User: The target is the radical SAM pair-associated protein from Acetomicrobium, possibly just one domain of it: MSYYKSTTVTFCNDGYLVCLHRLFYSQTAIFAAAYKFTGKNIVKIFPMDERSIGVLFKPKNGRTLTEVENDAQIFVNEVLDQQIRLNLEREFGHIRDVIVEYAFSPVKKNF

The starting binder is a nanobody, numbered sequentially like the target: QVQLQESGGGLVQPGGSLRLSCAASGTTLKYKVLGWYRQAPGKERELVASIRPDDRTYYAESVEGRFTISRDNVKNTLYLQMNSLKPEDTAMYYCRDMVDDSWGQGTQVTVSS

Co-folded model of the target and the binder:
């Protein structure tokens, strides 16, 4: 399965559609990224199906389709950055929890 | 004015086939996310299949391998080819523009011995 096939920007309904596979992108990352674009775009987030979430970008107040396409491309990068940050926080938190448990465990300290 | 009209439903025996059509007027289907939904009596409407502007498709697990969604941009028509039909496929079938939330009137499919 190609990573790039699930994140393409496609002309759709007089705007640009980004389809995100639920296996790789959480709702938290999608909403966090999408909110950065609602000032300049009409942004619609909808369930595509059980596997994918759709995010449609449409122009606000005189913006061109080229400007909207550019914002959709930036959104693809932003949602990836948001998801990577969530993944790193999960792994960093796990390592921190192990270190704290080892340091303060009364049973382990007797070894 | 955008209108979607389904056709091709009917009564069919188990194991049979039907092809549903959804003709559009007042818009083009080429750049849309389109879906077929079904609703059995007393149940909620469920997504059966969808097709994206880049022609990528989705199928519900209950119909995968038996149903095929397709779009003809020249005829401006969405299709659902339904093979190996089962009694549980009995429902009213609707086509939908999934982004603009436009629905057809539905066509009945009945699978019965």
């Amino acid at each position: 399965m190609s990573y790039y096939k699930s994140t393409t920007v496609t002309f759709c309904n007089d705007g640009y559609l980004v389809c995100l596979h639920r296996l790789f992108y959480s709702q938290t990352a999608i909403f966090a990224a999408a909110y950065k674009f609602t000032g300049k775009n009409i942004v619609k987030i909808f369930p595509m199906d059980e596997r994918s979430i759709g995010v449609l970008f449409k122009p606000k107040n005189g913006r061109t389709l080229t400007e909207v396409e550019n914002d959709a491309q930036i959104f693809v990068n932003e949602v990836l950055d948001q998801q990577i940050r969530l993944n790193l926080e999960r792994e960093f938190g796990h390592i921190r929890d192990v270190i704290v448990e080892y340091a303060f465990s009364p049973v382990k300290k007797n070894f | 004015q955008v209108q979607l009209q389904e056709s091709g439903g009917g009564l069919v025996q188990p194991g049979g086939s039907l092809r549903l059509s959804c003709a559009a007027s007042g818009t083009t289907l080429k750049y849309k996310v389109l879906g077929w939904y079904r609703q059995a009596p007393g149940k909620e409407r469920e997504l059966v299949a969808s097709i994206r502007p880049d022609d990528r498709t989705y199928y519900a697990e209950s119909v995968e391998g038996r149903f095929t969604i397709s779009r003809d941009n020249v005829k401006n028509t969405l299709y659902l080819q339904m093979n190996s039909l089962k009694p549980e496929d009995t429902a009213m079938y609707y086509c939908r523009d999934m982004v603009d939330d436009s629905w057809g009137q539905g066509t009945q499919v009945t699978v019965s011995s």

All structures and binding effects here are computed, not observed.

One candidate has isoleucine in place of Pro53 and threonine in place of Asp100. The proline rests against the target's Thr10 and Cys12, and the aspartate hydrogen-bonds to its Asn13. Beneficial, detrimental or neutral?

Reply: Strongly detrimental, by prediction. No reliable bound arrangement emerges, so the contacts cannot show which change is responsible.

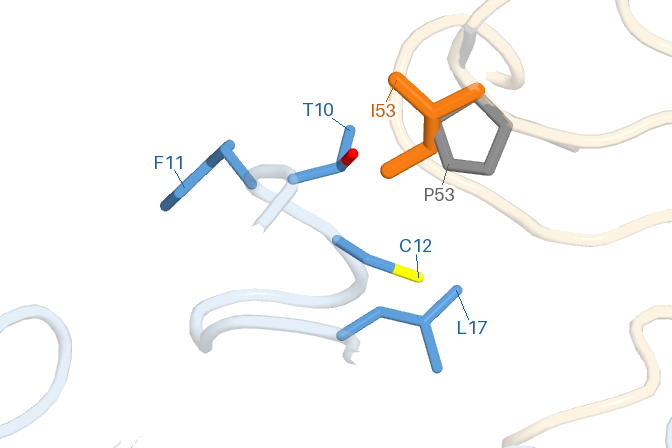
Isoleucine in place of Pro53, overlaid on the parent's pose near the target's Thr10 and Cys12, with the old side chain gray, the new one orange and target residues blue. These views use one predicted model apiece and draw its polar contacts as dashes; the description keeps to bonds found in a majority of the models.

User: Take aspartate in place of Tyr31 and lysine in place of Arg52. The tyrosine meets the target's Phe11 and Asn13. The arginine touches its Cys19 and Met48, salt-bridges to Asp49 and hydrogen-bonds to Ser52. Should this bind worse?

Reply: No, it should bind about the same, and the parent stays. Aspartate keeps the Phe11 contact and a backbone hydrogen bond with Asn13, which the binder's Lys32 now touches too. Lysine retains only Cys19 and Met48, suggesting that arginine's polar bonds are dispensable.

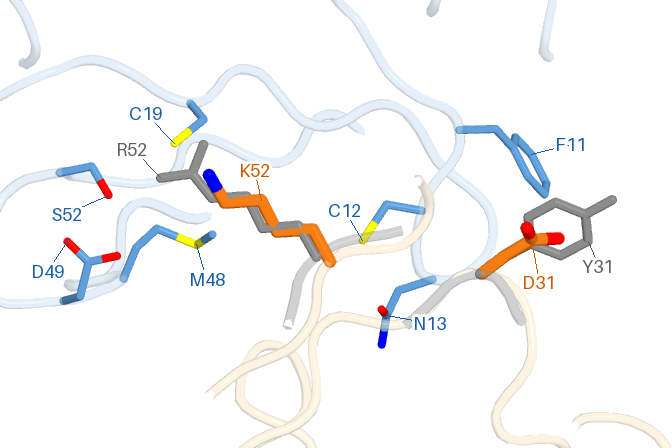
Aspartate in place of Tyr31 and lysine in place of Arg52, with the target's Phe11, Met48 and Asp49.

User: Would alanine in place of Pro53, with glutamine in place of Arg56, be a gain or a loss? That arginine touches the target's Lys5.

Reply: A predicted loss. Alanine reaches the target's Cys12 but not Thr10, and glutamine finds no lasting partner. New contacts elsewhere apparently fail to compensate for that packing, or for the stiffness proline gives a loop.

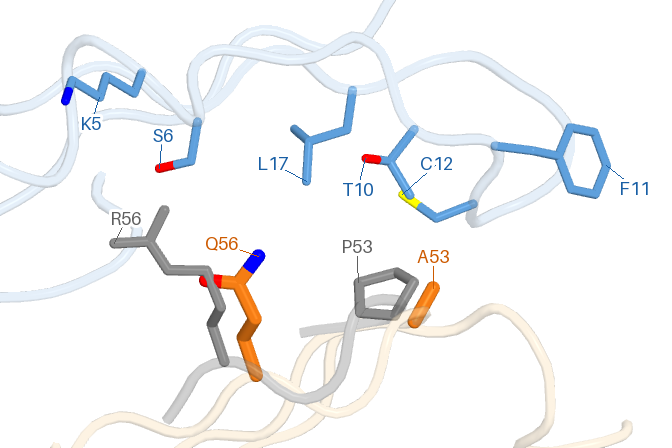
Alanine in place of Pro53 and glutamine in place of Arg56, near the target's Lys5, Thr10 and Cys12.

User: Consider isoleucine in place of Val33, which touches the target's Met48, and tryptophan in place of Asp97, which grazes its Asn13. Worth it?

Reply: Probably not; binding is predicted to fall. Isoleucine adds the target's Cys12, Leu17 and Phe46, but tryptophan makes no stable contact, and the binder's Arg52 loses its hydrogen bond. The bulky ring may cost more than the extra packing earns.

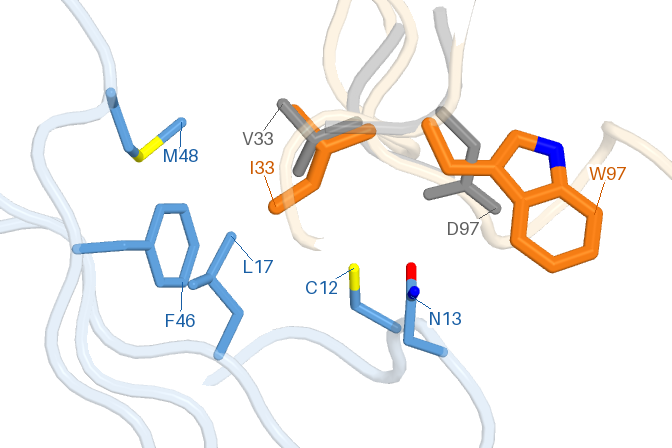
Isoleucine in place of Val33 and tryptophan in place of Asp97, with the target's Asn13, Phe46 and Met48.

User: Is binding preserved, improved or reduced with leucine in place of Tyr31 and glutamate in place of Val99? The valine touches the target's Asn13 and Phe46, and its backbone bonds to Lys44.

Reply: Greatly reduced in the prediction, with no dependable pose. A charge beside the target's nonpolar Phe46 could be unfavorable, though leucine may contribute.

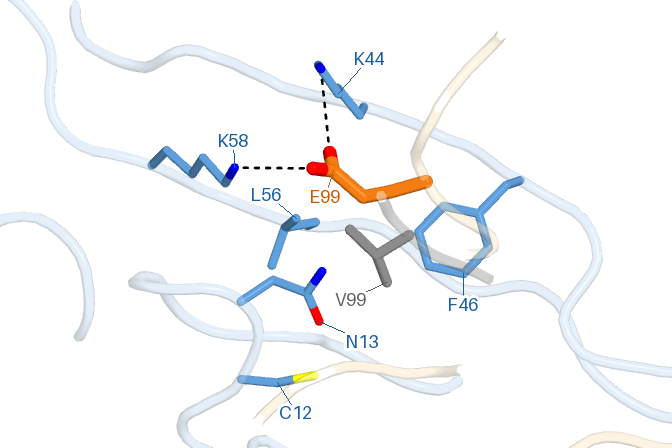
Glutamate in place of Val99, with the target's Lys44, Phe46 and Leu56.

User: How would you label leucine in place of Tyr31 with tyrosine in place of Pro53, the residues beside the target's Phe11 and Cys12 respectively?

Reply: Predicted to be highly detrimental. Leucine keeps the backbone bond to the target's Asn13 but loses Phe11. Tyrosine adds Leu17, while the binder's Arg52 lets go of the target's Cys19 and Ser52, so the larger ring may disturb CDR2.

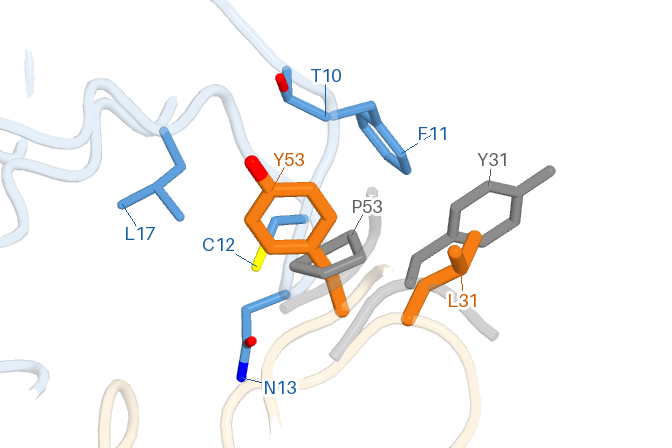
Leucine in place of Tyr31 and tyrosine in place of Pro53, near the target's Phe11, Cys12 and Leu17.

User: Should asparagine in place of Tyr31, by the target's Phe11, and tyrosine in place of Val33, by its Met48, bind worse than the parent?

Reply: No, it should bind better, and it becomes the parent. Asparagine preserves the old contacts. Tyr33 lies against the target's Phe46 and Met48, bonding to Asn13 through its backbone and to the Met48 backbone through its hydroxyl. The binder's Lys32 also meets Asn13, and Asp100 gains a salt bridge to the target's Lys58. A ring with a polar tip plausibly suits this patch, although neither change is isolated.

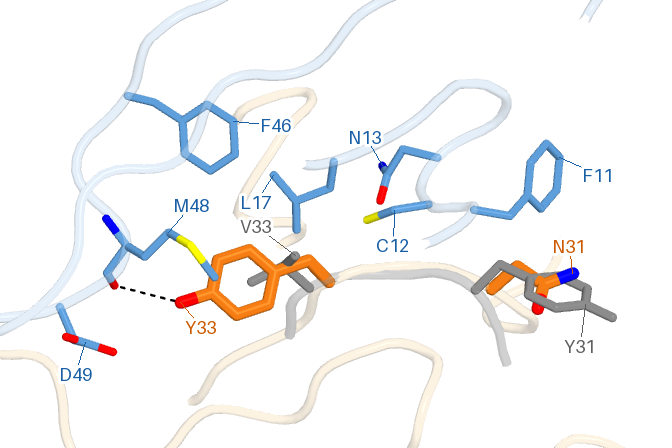
Asparagine in place of Tyr31 and tyrosine in place of Val33, with the target's Phe11, Asn13, Phe46 and Met48.

User: What about valine in place of Tyr33 and asparagine in place of Arg52, which in this parent rests on the target's Cys19 and Met48? Gain or loss?

Reply: A large computed loss. Valine still touches the target's Phe46 and Met48 but cannot make the hydroxyl bond. Asparagine only skims Cys19 and Met48, and is probably too short to cover them.

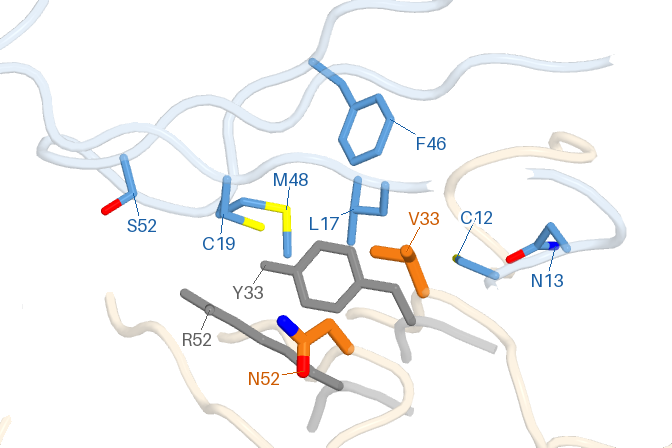
Valine in place of Tyr33 and asparagine in place of Arg52, near the target's Cys19, Phe46 and Met48.

User: Is it worth putting serine in place of Tyr58 and asparagine in place of Asp100? The tyrosine lies against the target's Asp49, and the aspartate bonds to its Asn13 and Lys58.

Reply: Probably not; predicted binding drops sharply. Serine hardly reaches Asp49, and uncharged asparagine makes neither of the aspartate's bonds. Both losses may matter.

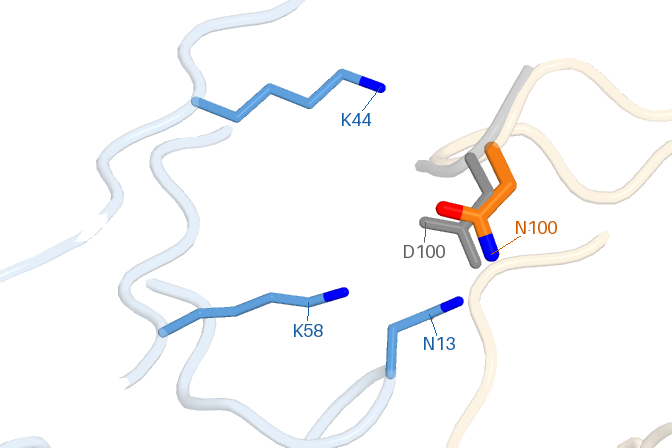
Asparagine in place of Asp100, with the target's Asn13, Lys44 and Lys58.

User: Take histidine in place of Tyr33, the Met48 partner, and glycine in place of Arg56, now just brushing the target's Thr8. Preserved, improved or reduced?

Reply: Reduced, as modelled. Histidine keeps the bond to the target's Asn13 and touches Met48, but loses Phe46 and the Met48 backbone bond, probably because it is shorter. Glycine makes no lasting contact.

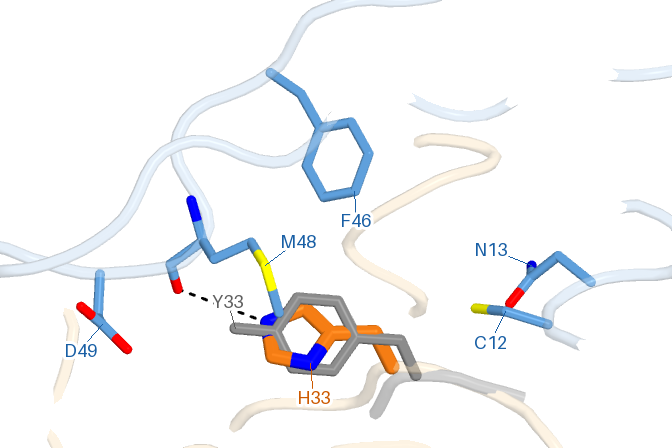
Histidine in place of Tyr33, near the target's Asn13, Phe46 and Met48.

User: Which label fits tyrosine in place of both Met98 and Asp100? The methionine grazes the target's Phe46 and Met48, while the aspartate holds its Asn13 and Lys58.

Reply: Severely detrimental, by prediction, with no trustworthy pose. Two large rings may crowd CDR3, and tyrosine cannot supply the salt bridge.

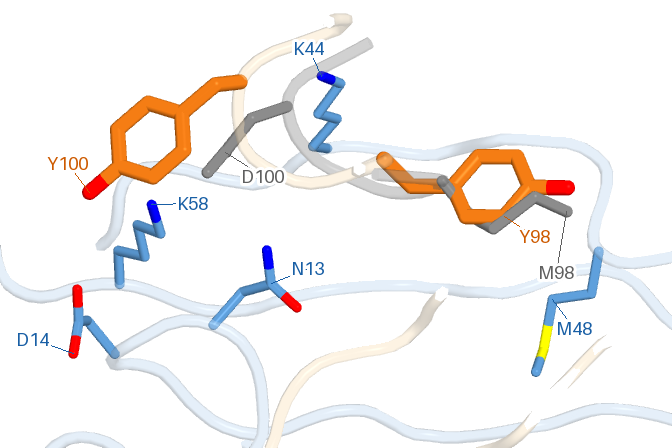
Tyrosine in place of Met98 and Asp100, overlaid on the parent's pose near the target's Asn13, Met48 and Lys58.

User: Should histidine in place of Tyr33 bind worse than the parent when paired with asparagine in place of Arg56, the residue near the target's Thr8?

Reply: Yes, it is expected to. Histidine again misses the target's Phe46 and the Met48 backbone, and asparagine finds no partner. The repeated pattern points to histidine, though both candidates also remove Arg56.

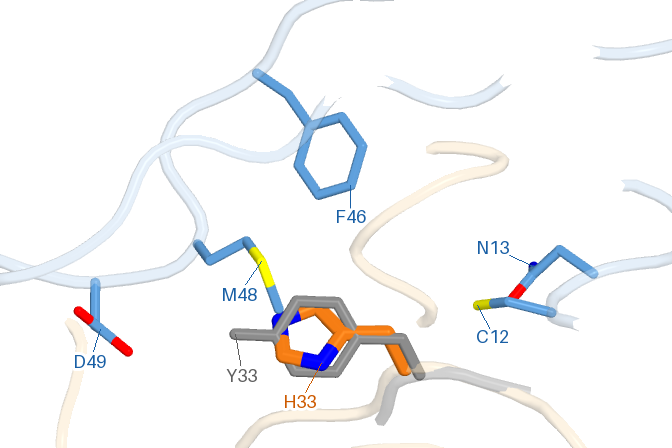
Histidine in place of Tyr33, with the target's Cys12, Phe46 and Met48.

User: Would tyrosine in place of Arg52 and isoleucine in place of Met98 be a gain or a loss? Both old residues border the target's Met48, the methionine only loosely.

Reply: A predicted gain, making this the parent. Tyr52 covers the target's Cys19 and Met48. Ile98 settles against Phe46, which the binder's Tyr33 gives up, and Val99 reaches the target's Leu56. Better nonpolar packing is a likely reason, with the credit unresolved between the changes.

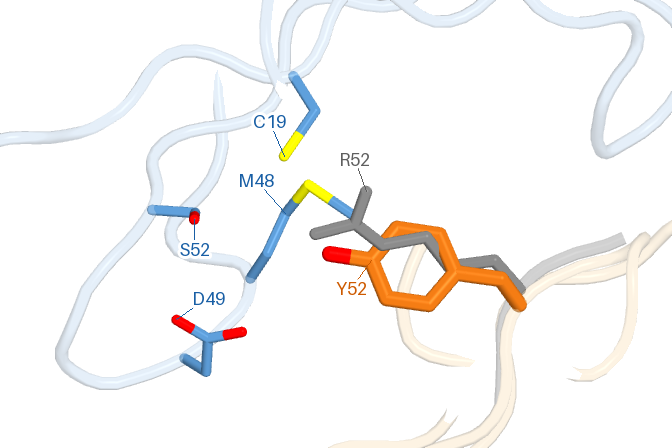
Tyrosine in place of Arg52, with the target's Cys19, Met48 and Asp49.

User: Consider isoleucine in place of Lys32 and glutamate in place of Asp100. Both old residues meet the target's Asn13, and the aspartate also pairs with its Lys58. Worthwhile?

Reply: Probably not; weaker binding is predicted. Isoleucine still touches Asn13. Glutamate keeps the salt bridge but loses the hydrogen bond, suggesting that length matters alongside charge.

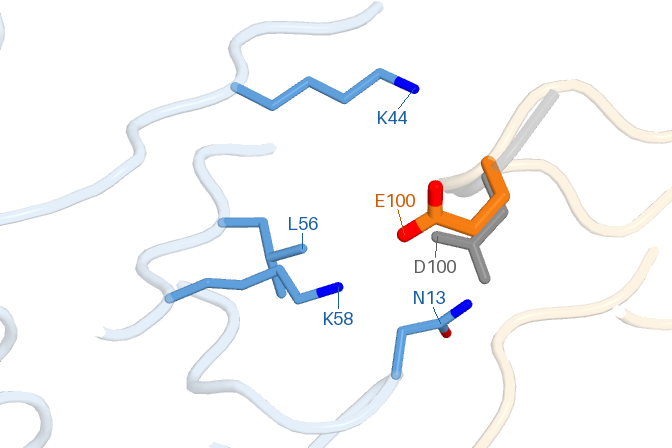
Glutamate in place of Asp100, near the target's Asn13 and Lys58.

User: How does binding fare with valine in place of Tyr33, by the target's Met48, and glutamate in place of Val99, which touches its Asn13, Phe46 and Leu56?

Reply: The prediction is a steep reduction, even though glutamate forms salt bridges with the target's Lys44 and Lys58. Position 99 loses Phe46 and its backbone bond to Lys44, position 33 loses the Met48 backbone bond, and the binder's Asp100 releases Asn13. The added charge pairs seem a poor exchange.

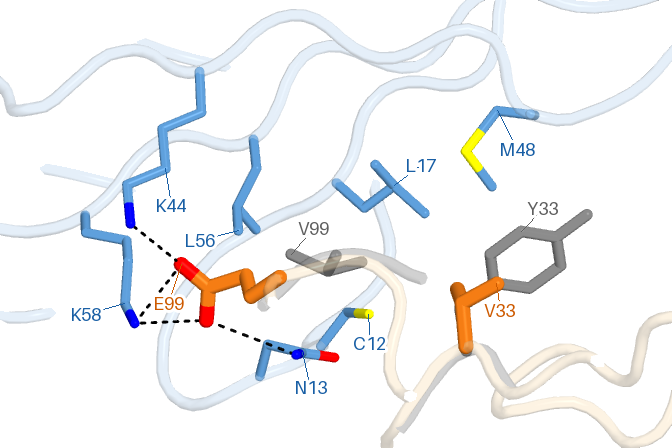
Valine in place of Tyr33 and glutamate in place of Val99, with the target's Lys44, Met48 and Lys58.

User: Choose a label for glycine in place of Pro53 and serine in place of Asp97. The proline touches the target's Cys12, and the aspartate now hydrogen-bonds to its Asn13.

Reply: Very detrimental, as computed. Glycine scarcely meets Cys12, serine loses Asn13, and the binder shifts. Its Tyr52 leaves the target's Cys19 and Met48, and Tyr33 loses the hydroxyl bond. A more flexible CDR2 could be partly responsible.

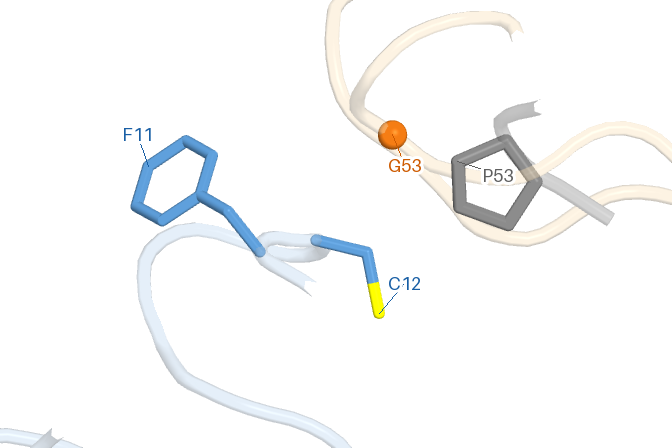
Glycine in place of Pro53, near the target's Phe11 and Cys12.

User: Should asparagine in place of Asp54 and glycine in place of Thr57 bind worse? Neither old residue has a lasting target contact.

Reply: No, it should bind better, and both changes carry forward. Neither new residue engages the target, and the binder's Tyr52 even loses the target's Cys19, so the contacts don't explain the result.

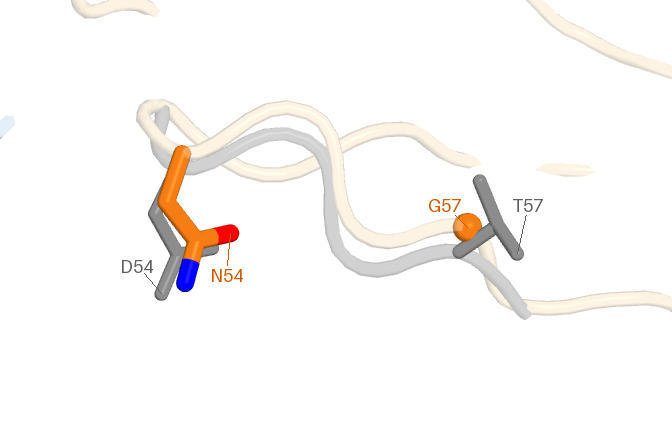
Asparagine in place of Asp54 and glycine in place of Thr57, with no target residue close enough to draw.

User: Is isoleucine in place of Tyr58, by the target's Asp49, with asparagine in place of Asp100, by its Asn13 and Lys58, a gain or a loss?

Reply: A large predicted loss. Isoleucine only brushes the target's Asp49 and Arg51, and asparagine again forfeits the hydrogen bond and salt bridge. The lost charge is a plausible cause, but so is the lost ring.

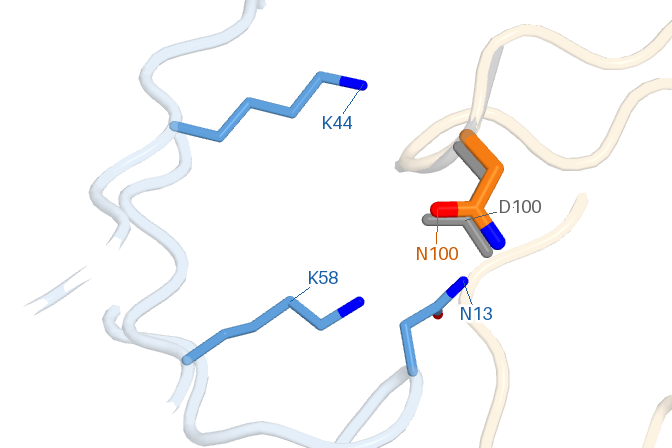
Asparagine in place of Asp100, beside the target's Asn13, Lys44 and Lys58.

User: Is it worth trying phenylalanine in place of Asn31 and leucine in place of Lys32? Both old residues meet the target's Asn13, and the asparagine also touches its Phe11.

Reply: Probably not; binding is predicted to fall a long way. The local contacts survive, but the binder's Asp100 loses its salt bridge to the target's Lys58. The contacts don't show why these hydrophobic residues have that effect.

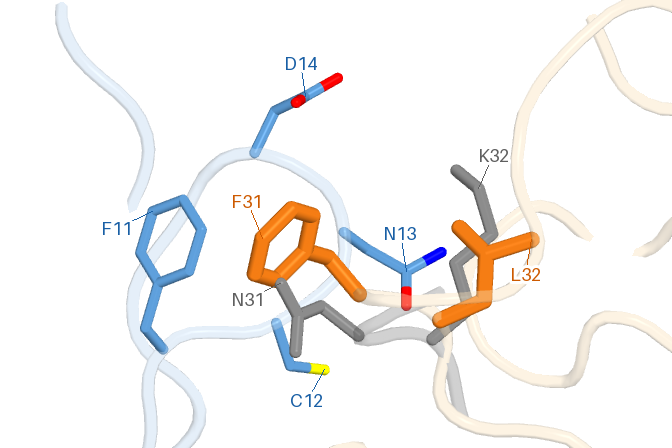
Phenylalanine in place of Asn31 and leucine in place of Lys32, with the target's Phe11 and Asn13.

User: Which design is best overall, and what does this target want?

Reply: The best carries Asn31, Tyr33, Tyr52, Asn54, Gly57 and Ile98. It has a confidently modelled interface and is predicted to bind far better than the start: QVQLQESGGGLVQPGGSLRLSCAASGTTLKNKYLGWYRQAPGKERELVASIYPNDRGYYAESVEGRFTISRDNVKNTLYLQMNSLKPEDTAMYYCRDIVDDSWGQGTQVTVSS

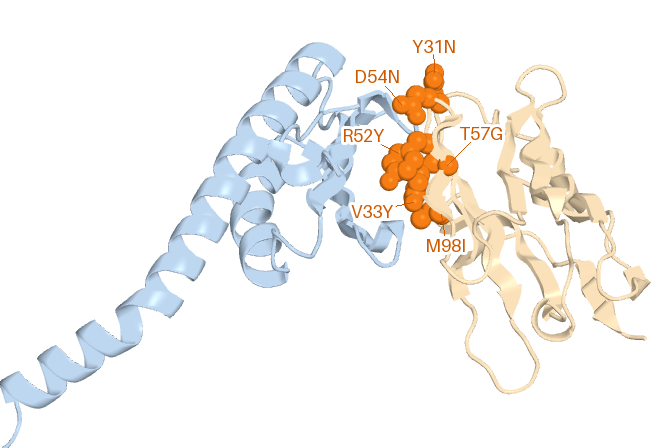
The whole final complex, with the target pale blue, the binder pale orange and side chains that differ from the start as orange spheres.

The predictions favor hydrogen bonds around the target's Asn13, made by the binder's backbone at 31 and 33 and by Asp97 and Asp100. Aspartate at 100 has both the charge to pair with the target's Lys58 and the length to suit Asn13.

They also favor covering the target's nonpolar patch. Tyr33 and Tyr52 lie on the target's Met48, with Tyr33 bonding to its backbone, while Ile98 and Val99 meet the target's Phe46. At the edges, Pro53 fits the target's Cys12, Tyr58 and framework Leu47 rest on its Asp49, and a small polar residue at 31 suffices beside its Phe11. Asn54 and Gly57 are favored together for reasons the contacts leave open.

The predictions discourage replacing Pro53, Tyr58, Asp97 or Asp100, shortening the side chains at 33 or 52, putting glutamate at 99, and using purely hydrophobic residues at 31 or 32. Because every change came in a pair, these single-position preferences remain inferences.